The target is the uncharacterized protein MG268 from Mycoplasma genitalium.

Target sequence: MQLKKPHFQPNKIANCIVIGGMIALGKTTIANTLANHIQAAKVVCELETNDQLVELLLAKMYERSDELLYSPLFQLYFTLNRFGKYQNNCNTINPTIFDRSIFEDWLFAKHNIIRPAVFSYYNQLWNRLAKELVNKHGVPNLYVILDGDWKLFEKRLFMRNRKVEIDNFTKNQLYFQNLHRVYTGFMEAVCNDFGINYCIIDAKLPIVTIIKMILEKLKLQKLDWKFI

Starting nanobody sequence: QWQLVESGGGLVQAGGSLRLSCTASGFTLGNYLMAWYRQTAGNEREWVAFISIHDITNYAKSVKGRFTISRDNAKNTVYLQMNSLKPEDTAVYYCATIEMLENRLIPTHWGQGTPVTVSS

Backbone model:
Amino acid sequence: MQLKKPHFQPNKIANCIVIGGMIALGKTTIANTLANHIQAAKVVCELETNDQLVELLLAKMYERSDELLYSPLFQLYFTLNRFGKYQNNCNTINPTIFDRSIFEDWLFAKHNIIRPAVFSYYNQLWNRLAKELVNKHGVPNLYVILDGDWKLFEKRLFMRNRKVEIDNFTKNQLYFQNLHRVYTGFMEAVCNDFGINYCIIDAKLPIVTIIKMILEKLKLQKLDWKFI
Amino acid sequence: QWQLVESGGGLVQAGGSLRLSCTASGFTLGNYLMAWYRQTAGNEREWVAFISIHDITNYAKSVKGRFTISRDNAKNTVYLQMNSLKPEDTAVYYCATIEMLENRLIPTHWGQGTPVTVSS
């Protein structure tokens, strides 16, 4: 992974937490449960937009059959969506808990933009957007990185039976396997490069334990948040 | 639990029409991107049609102008109206939810399929 190193010292804190991790590791559940332990905290979900203009874009890109899933414009859409969510919801009086963030999008774009020359332009844009967010709004107080192996991911996907049924499409299984292999190491590198406090938490742990670990890390930061 | 059940398939002569239905149970279909796929023996499933949460639609080139996807949220059902059918449309037809996973649109839940045979 080659990220452009920012030259700034990010002293500004965005009054937010990001819950990161691969699909099926419990990000949304942890984000919602954590919000119940912090007075007035809000959760901003990783989400399909309800914006009709975005749906029009997706429909046009989907017209290109399977290649729409790998289109650089599609990856830029996701990046801009997460950029906007962070910009619009961080740095508020009350704490914000994000279900993922733009800081993860580089990895997904790398695995979806096939042509290296095109990815090089995406990389330049991503670096400018990430630097802009950090300079203008600051870094998260804590980036929680949920870590789990492929066996845990597989088990939870098939037990949930509703969310993902991907075993019939070998290319999608390989995609998720490749991401799972590198995700935690990538997120560590990004957090270090941007000066973001982070913790890596085993997703096999009970949710009560995970929440306790997160709260302990937050309390060390001498925040003015009210913990419940 | 969540189910998608396709119906309406069968045998039809070339030039004919069929209307496929896909009814959801255990979840609200209107909250999801929905698509139809089809599969012939020995091949991967091929995308056919797409409908967004706000009823924006699109179609594979091979069926554009002949097929229409629609949705009735009150019946929790998505439809595929197939007109001017050709023998090349012979396949098992599946409906699926489409979700945004890891910056990729992925079919996440499938029905069992309904076979369509178009004879000359």

All structures and binding outcomes here are computed, and none was measured.

The first candidate combines Ser52His in the binder's CDR2 loop with Asn103Tyr and Ile106Tyr in CDR3, and is predicted to bind worse than the start. Originally, Ser52 hydrogen-bonds to target Glu55, Asn103 bonds to target Gln75, and Ile106 rests against target Asn172 and Phe176. Three larger rings may crowd these sites, but the model cannot place the mutant reliably. The start remains the running best.

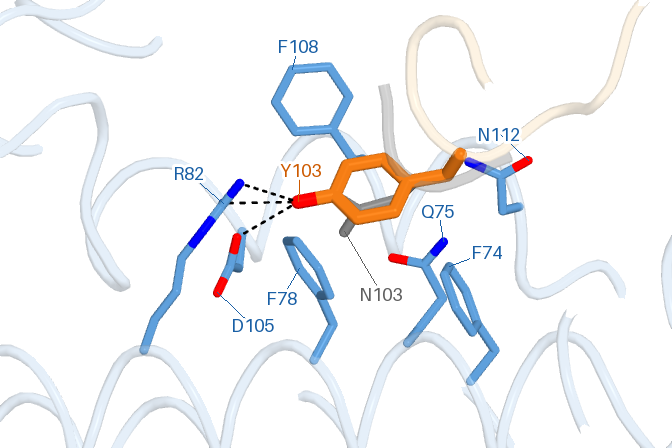
Asn103Tyr near target Gln75, Phe78 and Phe108, with the old side chain gray, the new one orange and target residues blue. The close-ups each come from a single predicted structure, whose polar contacts are dashed; the text counts only contacts that most of the models share.

With Arg104Glu alone, in CDR3, predicted affinity falls. The arginine hydrogen-bonds to target Asn112 and lies against target Tyr175. A shorter, oppositely charged side chain probably cannot do the same job, though there is no dependable structure to check.

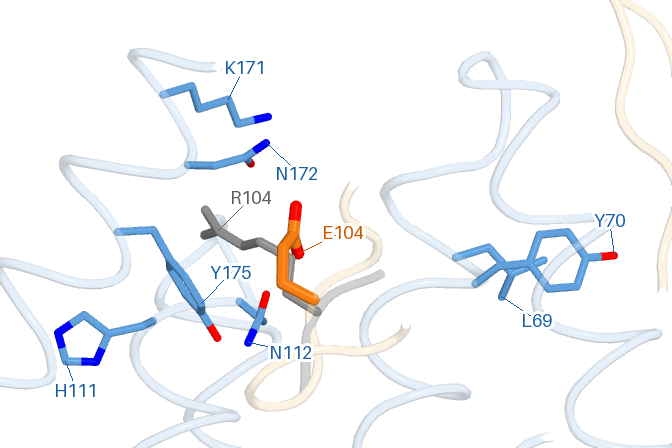
Arg104Glu beside target His111, Asn112 and Tyr175.

Phe27Ala in CDR1, Ile56His in CDR2 and Glu99Gln in CDR3 are together predicted to be tolerated, without improving on the running best. Binder positions 27 and 99 make no consistent contact before or after. Ile56 lies against target Glu55 and Leu56, whereas histidine only grazes the surface. New salt bridges from the binder's framework may offset that loss.

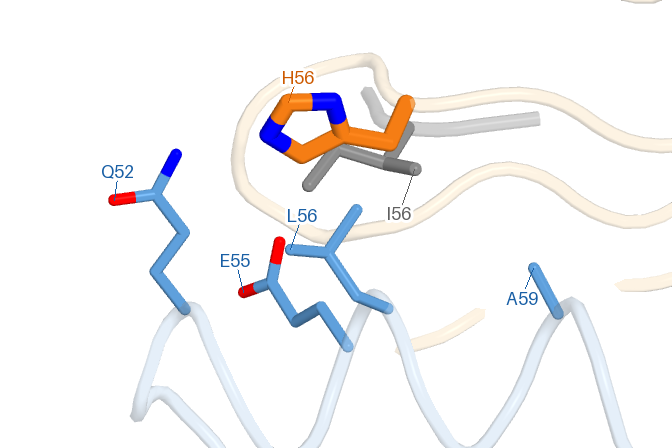
Ile56His near target Gln52, Glu55 and Leu56.

A candidate carrying Ile98Leu, Glu102Trp and Arg104His, all in CDR3, is less likely to bind, by the model. Ile98 hardly reaches the target, but Glu102 sits among target Met22, Ile23, Phe108 and Phe176 and forms a salt bridge with target Arg100. Tryptophan removes that charge and adds bulk, a plausible cost, although Arg104 also changes and the new pose is uncertain.

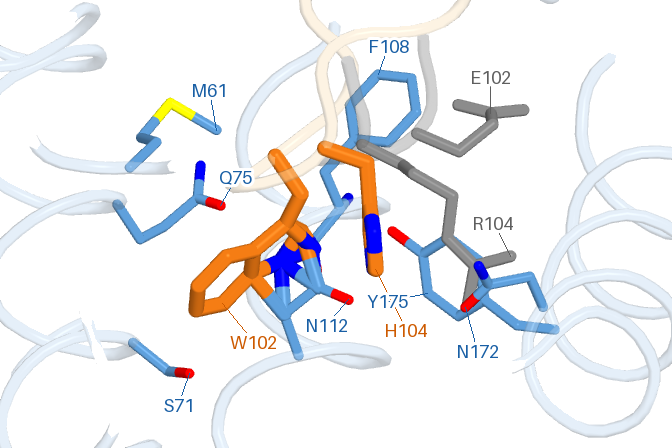
Glu102Trp and Arg104His near target Phe108, Asn112 and Tyr175, with the old binder laid onto the new pose.

Asn58Ala, in CDR2, is predicted to be advantageous. The asparagine hydrogen-bonds to target Glu63 and the backbone of target Ala59, while alanine simply nestles against both. Polar groups must shed water to bond at an interface, so a methyl group may fit here at lower cost. This candidate becomes the running best.

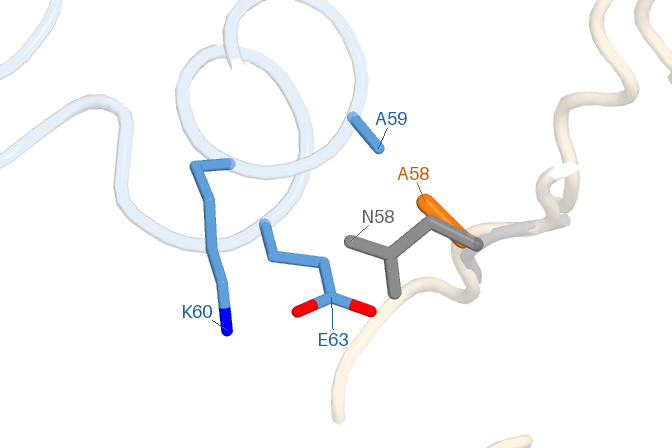
Asn58Ala beside target Ala59, Lys60 and Glu63.

When Leu33Tyr is added in CDR1, the modelled interaction gets weaker. Leucine only brushes target Leu58, and tyrosine presses against both it and target Glu55. Yet binder Phe50, His54 and Leu101 each lose a contact, suggesting that the ring unsettles the fit elsewhere.

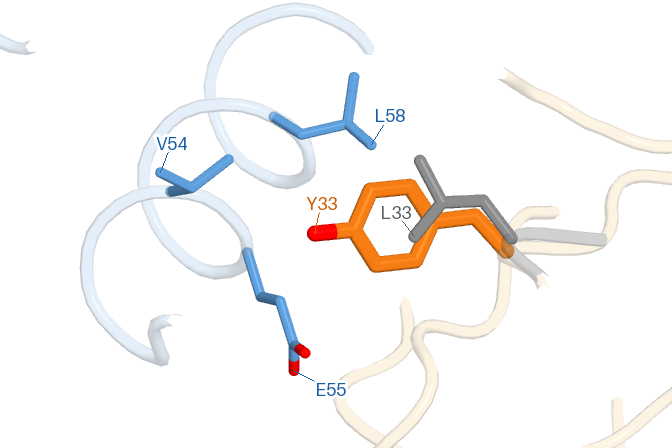
Leu33Tyr with target Val54, Glu55 and Leu58.

The CDR3 mutations Met100Leu, Leu101Arg and Asn103Gly leave predicted affinity about level and are not kept. Leu100 preserves the packing against target Phe74 and Phe78. Arg101 retains target Ile23 and trades target Phe176 for a hydrogen bond to the backbone of target Leu157. Gly103 gives up the bonds to target Gln75, so these appear either dispensable or compensated.

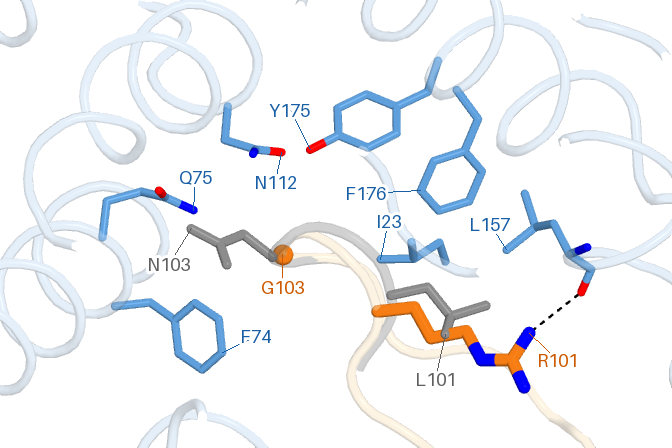
Asn103Gly and Leu101Arg among target Ile23, Gln75, Leu157 and Phe176.

Ile53Arg and His54Gly in CDR2, with Leu101Ser in CDR3, are predicted to be damaging. Arg53 gains a salt bridge to target Glu55, and Ser101 still touches target Ile23 and Phe176. Gly54, however, loses the histidine's side-chain contacts with target Asn50, Gln52 and Glu55, keeping only a backbone hydrogen bond. That loss may outweigh the new charge pair.

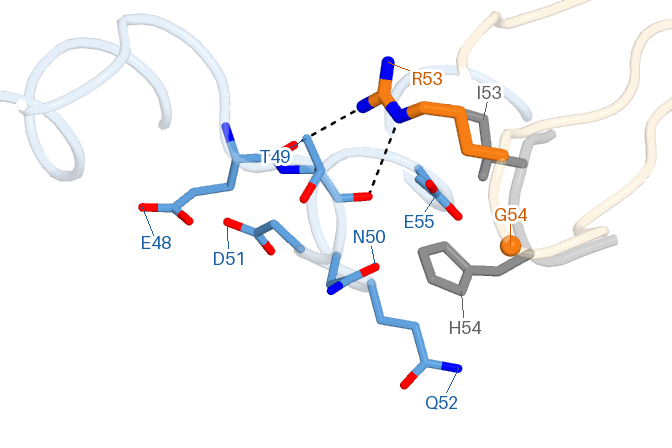
His54Gly and Ile53Arg near target Glu48, Thr49, Asn50 and Glu55.

Ser52Lys on its own lowers predicted affinity. Serine's hydrogen bond to target Glu55 becomes a salt bridge, and the lysine also reaches the backbone of target Thr49. Meanwhile binder His54 loses its backbone bond to target Glu55, and binder Ile56 leaves target Leu56. A small residue here probably lets CDR2 sit more snugly.

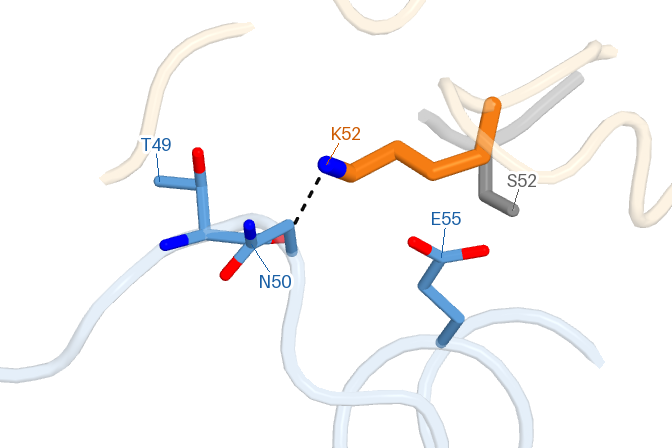
Ser52Lys with target Thr49, Asn50 and Glu55.

Thr57Arg in CDR2, with Met100Val and His109Tyr in CDR3, makes little difference to predicted binding, and the running best stands. Binder position 57 stays peripheral. Val100 keeps target Phe74 and Phe78 while adding target Leu47 and Thr49, and Tyr109 settles against target Asn161 and Lys163. The contacts do not explain why the extra packing brings no gain.

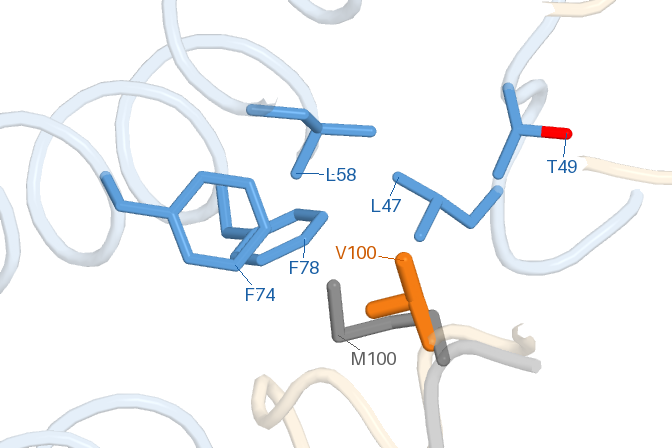
Met100Val among target Leu47, Thr49, Phe74 and Phe78.

The candidate with Glu99Asp, Leu101Arg and Glu102Gly in CDR3 is predicted to bind worse. Arg101 keeps leucine's packing partners, but Asp99 loses a salt bridge that Glu99 makes with target Arg162 in the running best. Gly102 gives up both its packing and the bridge to target Arg100, retaining only a backbone bond to target Tyr175. Emptying that site is probably the larger cost.

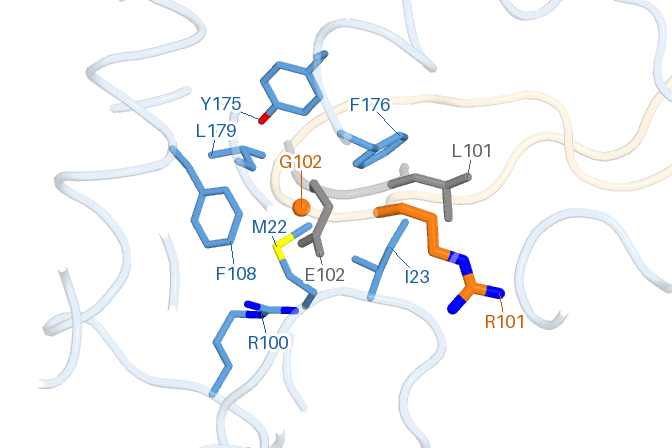
Glu102Gly and Leu101Arg near target Ile23, Arg100, Tyr175 and Phe176.

With Arg104Thr, Leu105Trp and Pro107Lys in CDR3, predicted affinity rises sharply, giving a new running best. Leu105 touches target Leu58 and Tyr62, whereas tryptophan spans target Val54, Leu58 and Phe74. Thr104 stays against target Tyr175 but loses arginine's hydrogen bonds, and binder position 107 has no lasting contact either way. The broad indole on a hydrophobic patch is the likeliest explanation, though it is not tested alone.

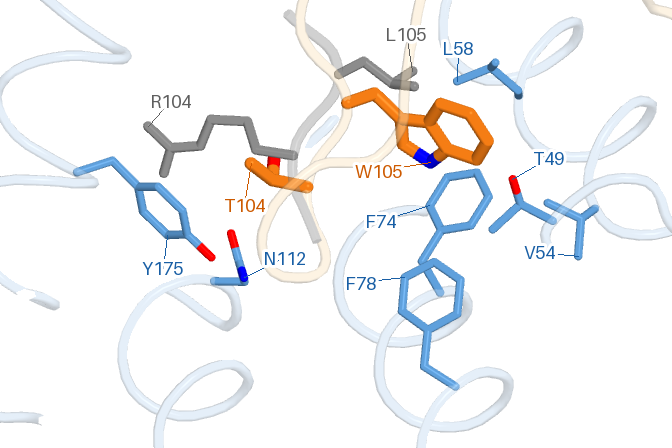
Leu105Trp and Arg104Thr with target Val54, Leu58, Phe74 and Tyr175.

Next come Met100Ile and the reversions Thr104Arg and Lys107Pro, and the modelled interaction gets stronger. Ile100 keeps target Phe78 and exchanges target Thr49 for the more hydrophobic Leu47. Arg104 hydrogen-bonds to target Asn112, Asn172 and the backbone of His111. The previous gain thus appears not to need Thr104 or Lys107. This becomes the running best, carrying Ala58, Ile100 and Trp105 forward.

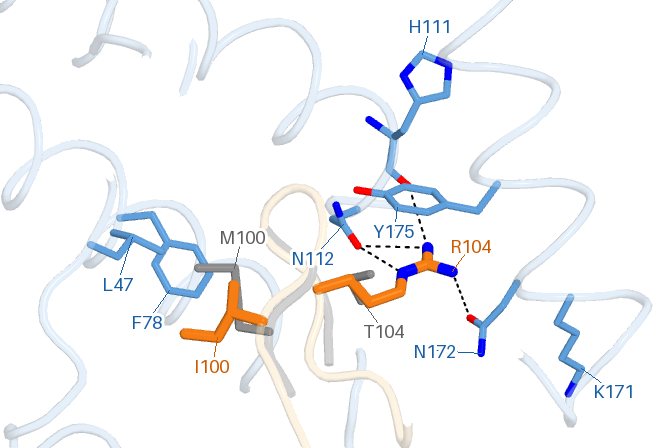
Thr104Arg and Met100Ile with target Leu47, Phe78, His111, Asn112 and Asn172.

His54Gly in CDR2, with Glu102Asp and Trp105Pro in CDR3, is predicted to be slightly damaging. Gly54 again keeps only its backbone bond to target Glu55, while Asp102 preserves the salt bridge to target Arg100. Pro105 loses target Val54 and Phe74 but touches target Leu58, Met61 and Tyr62, which may soften the loss.

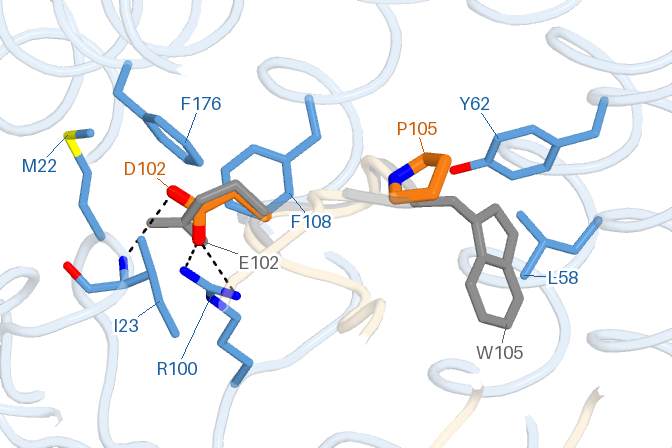
Glu102Asp and Trp105Pro near target Ile23, Leu58, Tyr62 and Arg100.

Phe50Ile in CDR2, joined by Glu102Tyr and His109Trp in CDR3, makes the nanobody far less likely to bind, by the model. Ile50 loses the phenyl ring's contacts with target Leu58, Ala59 and Tyr62, and Tyr102 offers target Arg100 a hydrogen bond in place of a salt bridge. Trp109 finds target Arg160 and Asn161, but the binder shifts position, perhaps because two anchors are disturbed at once.

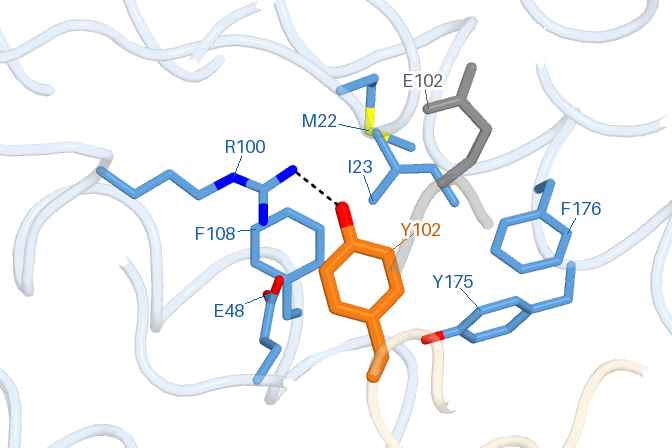
Glu102Tyr near target Ile23, Glu48, Arg100 and Phe108, with the old binder laid onto the new pose.

Predicted affinity falls with the CDR3 set Ile98Val, Asn103Tyr and Thr108Arg. The shorter Val98 no longer reaches target Tyr62. Asn103 hydrogen-bonds to target Gln75, Arg82 and Asp105 in the running best, and tyrosine keeps only the bond to Arg82, despite packing more widely. Arg108 bonds to the backbone of target Leu157 but approaches the like-charged target Arg160. Any of the three could contribute.

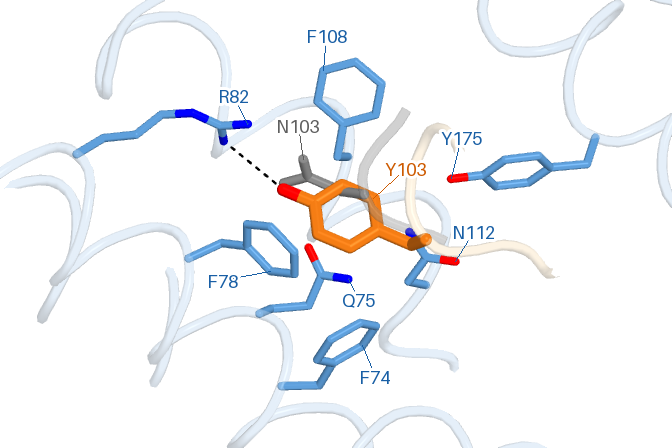
Asn103Tyr among target Phe74, Gln75, Phe78, Arg82 and Phe108.

A candidate combining His54Lys in CDR2 with Arg104Ile and His109Tyr in CDR3 is predicted to bind much worse. Lys54 loses histidine's side-chain bond to target Glu55, while Tyr109 picks up target Lys163. Ile104 lies against target Tyr175 and Phe176 but cannot make arginine's hydrogen bonds. Those may matter, although the earlier Thr104 candidate fares well without them, so they are unlikely to be the whole explanation.

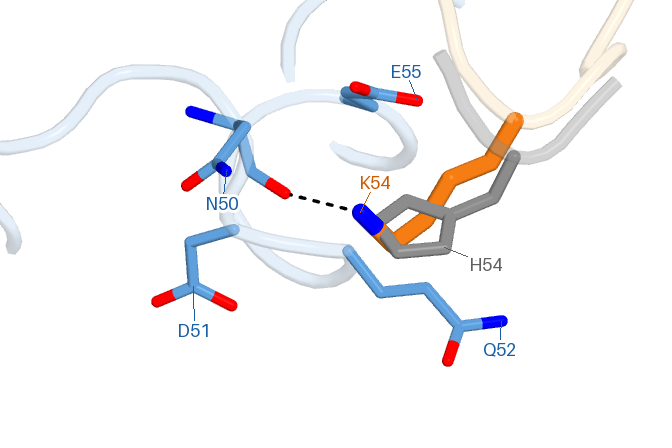
His54Lys beside target Asn50, Gln52 and Glu55.

Glu102Asp by itself is predicted to be tolerated, and the running best is unchanged. Aspartate touches fewer hydrophobic residues but keeps the salt bridge to target Arg100 and the hydrogen bonds to target Ile23 and Tyr175. Set beside the glycine, tryptophan and tyrosine candidates, this suggests that charge matters more here than exact length.

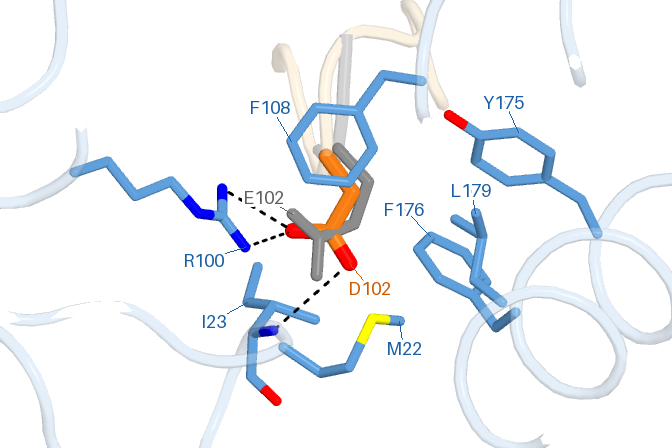
Glu102Asp with target Ile23, Arg100, Phe108 and Tyr175.

When Leu101Phe, Glu102Asp and Arg104Met are combined in CDR3, the modelled interaction gets far weaker. Phe101 keeps target Ile23 but loses target Phe176, and Met104, like isoleucine, offers packing without hydrogen bonds. Asp102 retains its salt bridge and is tolerated alone, so the cost probably comes from the other two mutations or from the combination.

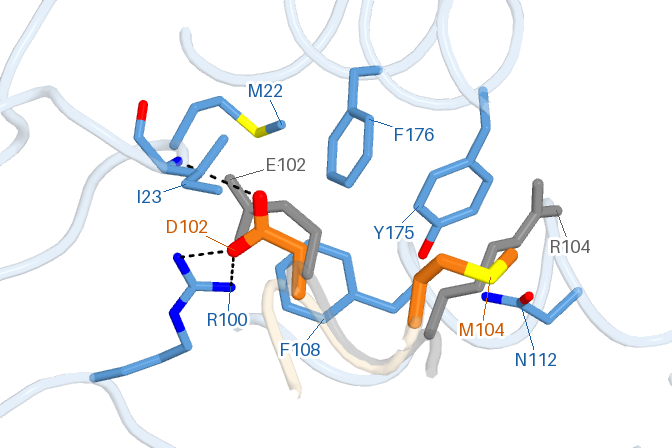
Glu102Asp and Arg104Met near target Arg100, Asn112, Tyr175 and Phe176.

The best design overall differs from the start by Asn58Ala, Met100Ile and Leu105Trp. It is predicted to bind far better, with a confidently modelled interface.

Final sequence: QWQLVESGGGLVQAGGSLRLSCTASGFTLGNYLMAWYRQTAGNEREWVAFISIHDITAYAKSVKGRFTISRDNAKNTVYLQMNSLKPEDTAVYYCATIEILENRWIPTHWGQGTPVTVSS

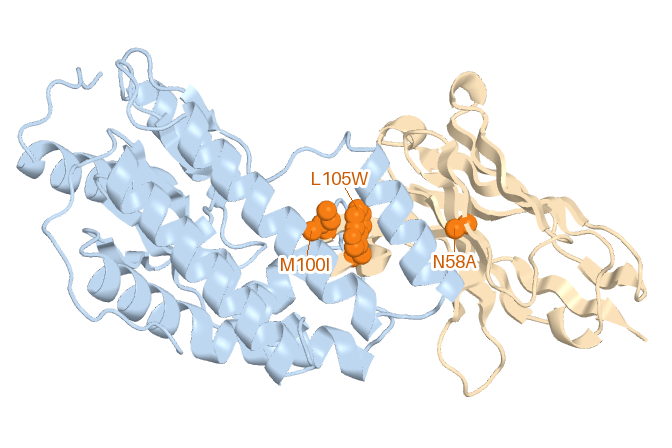
The final complex, with the target pale blue, the binder pale orange and side chains that differ from the start as orange spheres.

The predictions favor a binder whose CDR3 pairs hydrophobic packing with a few well-placed polar groups. They favor an acid at binder position 102 facing target Arg100, tryptophan at 105 over target Val54, Leu58 and Phe74, and an aliphatic residue such as isoleucine at 100 against target Phe78. Arginine is the best-supported choice at binder position 104, where it bonds to target His111, Asn112 and Asn172. Asparagine suits binder position 103 near target Gln75, although glycine is tolerated in one combination.

In CDR2, the predictions favor Phe50 against target Tyr62, Ser52 and His54 around target Glu55, and a small alanine at binder position 58. Single mutations argue against lysine at binder position 52, tyrosine at 33 and glutamate at 104. Combined mutations, which are weaker evidence, argue against losing the acid at 102, placing tyrosine at 103, or putting a purely hydrophobic side chain at 104. An added contact or salt bridge tends not to raise predicted affinity when it displaces contacts the binder already has.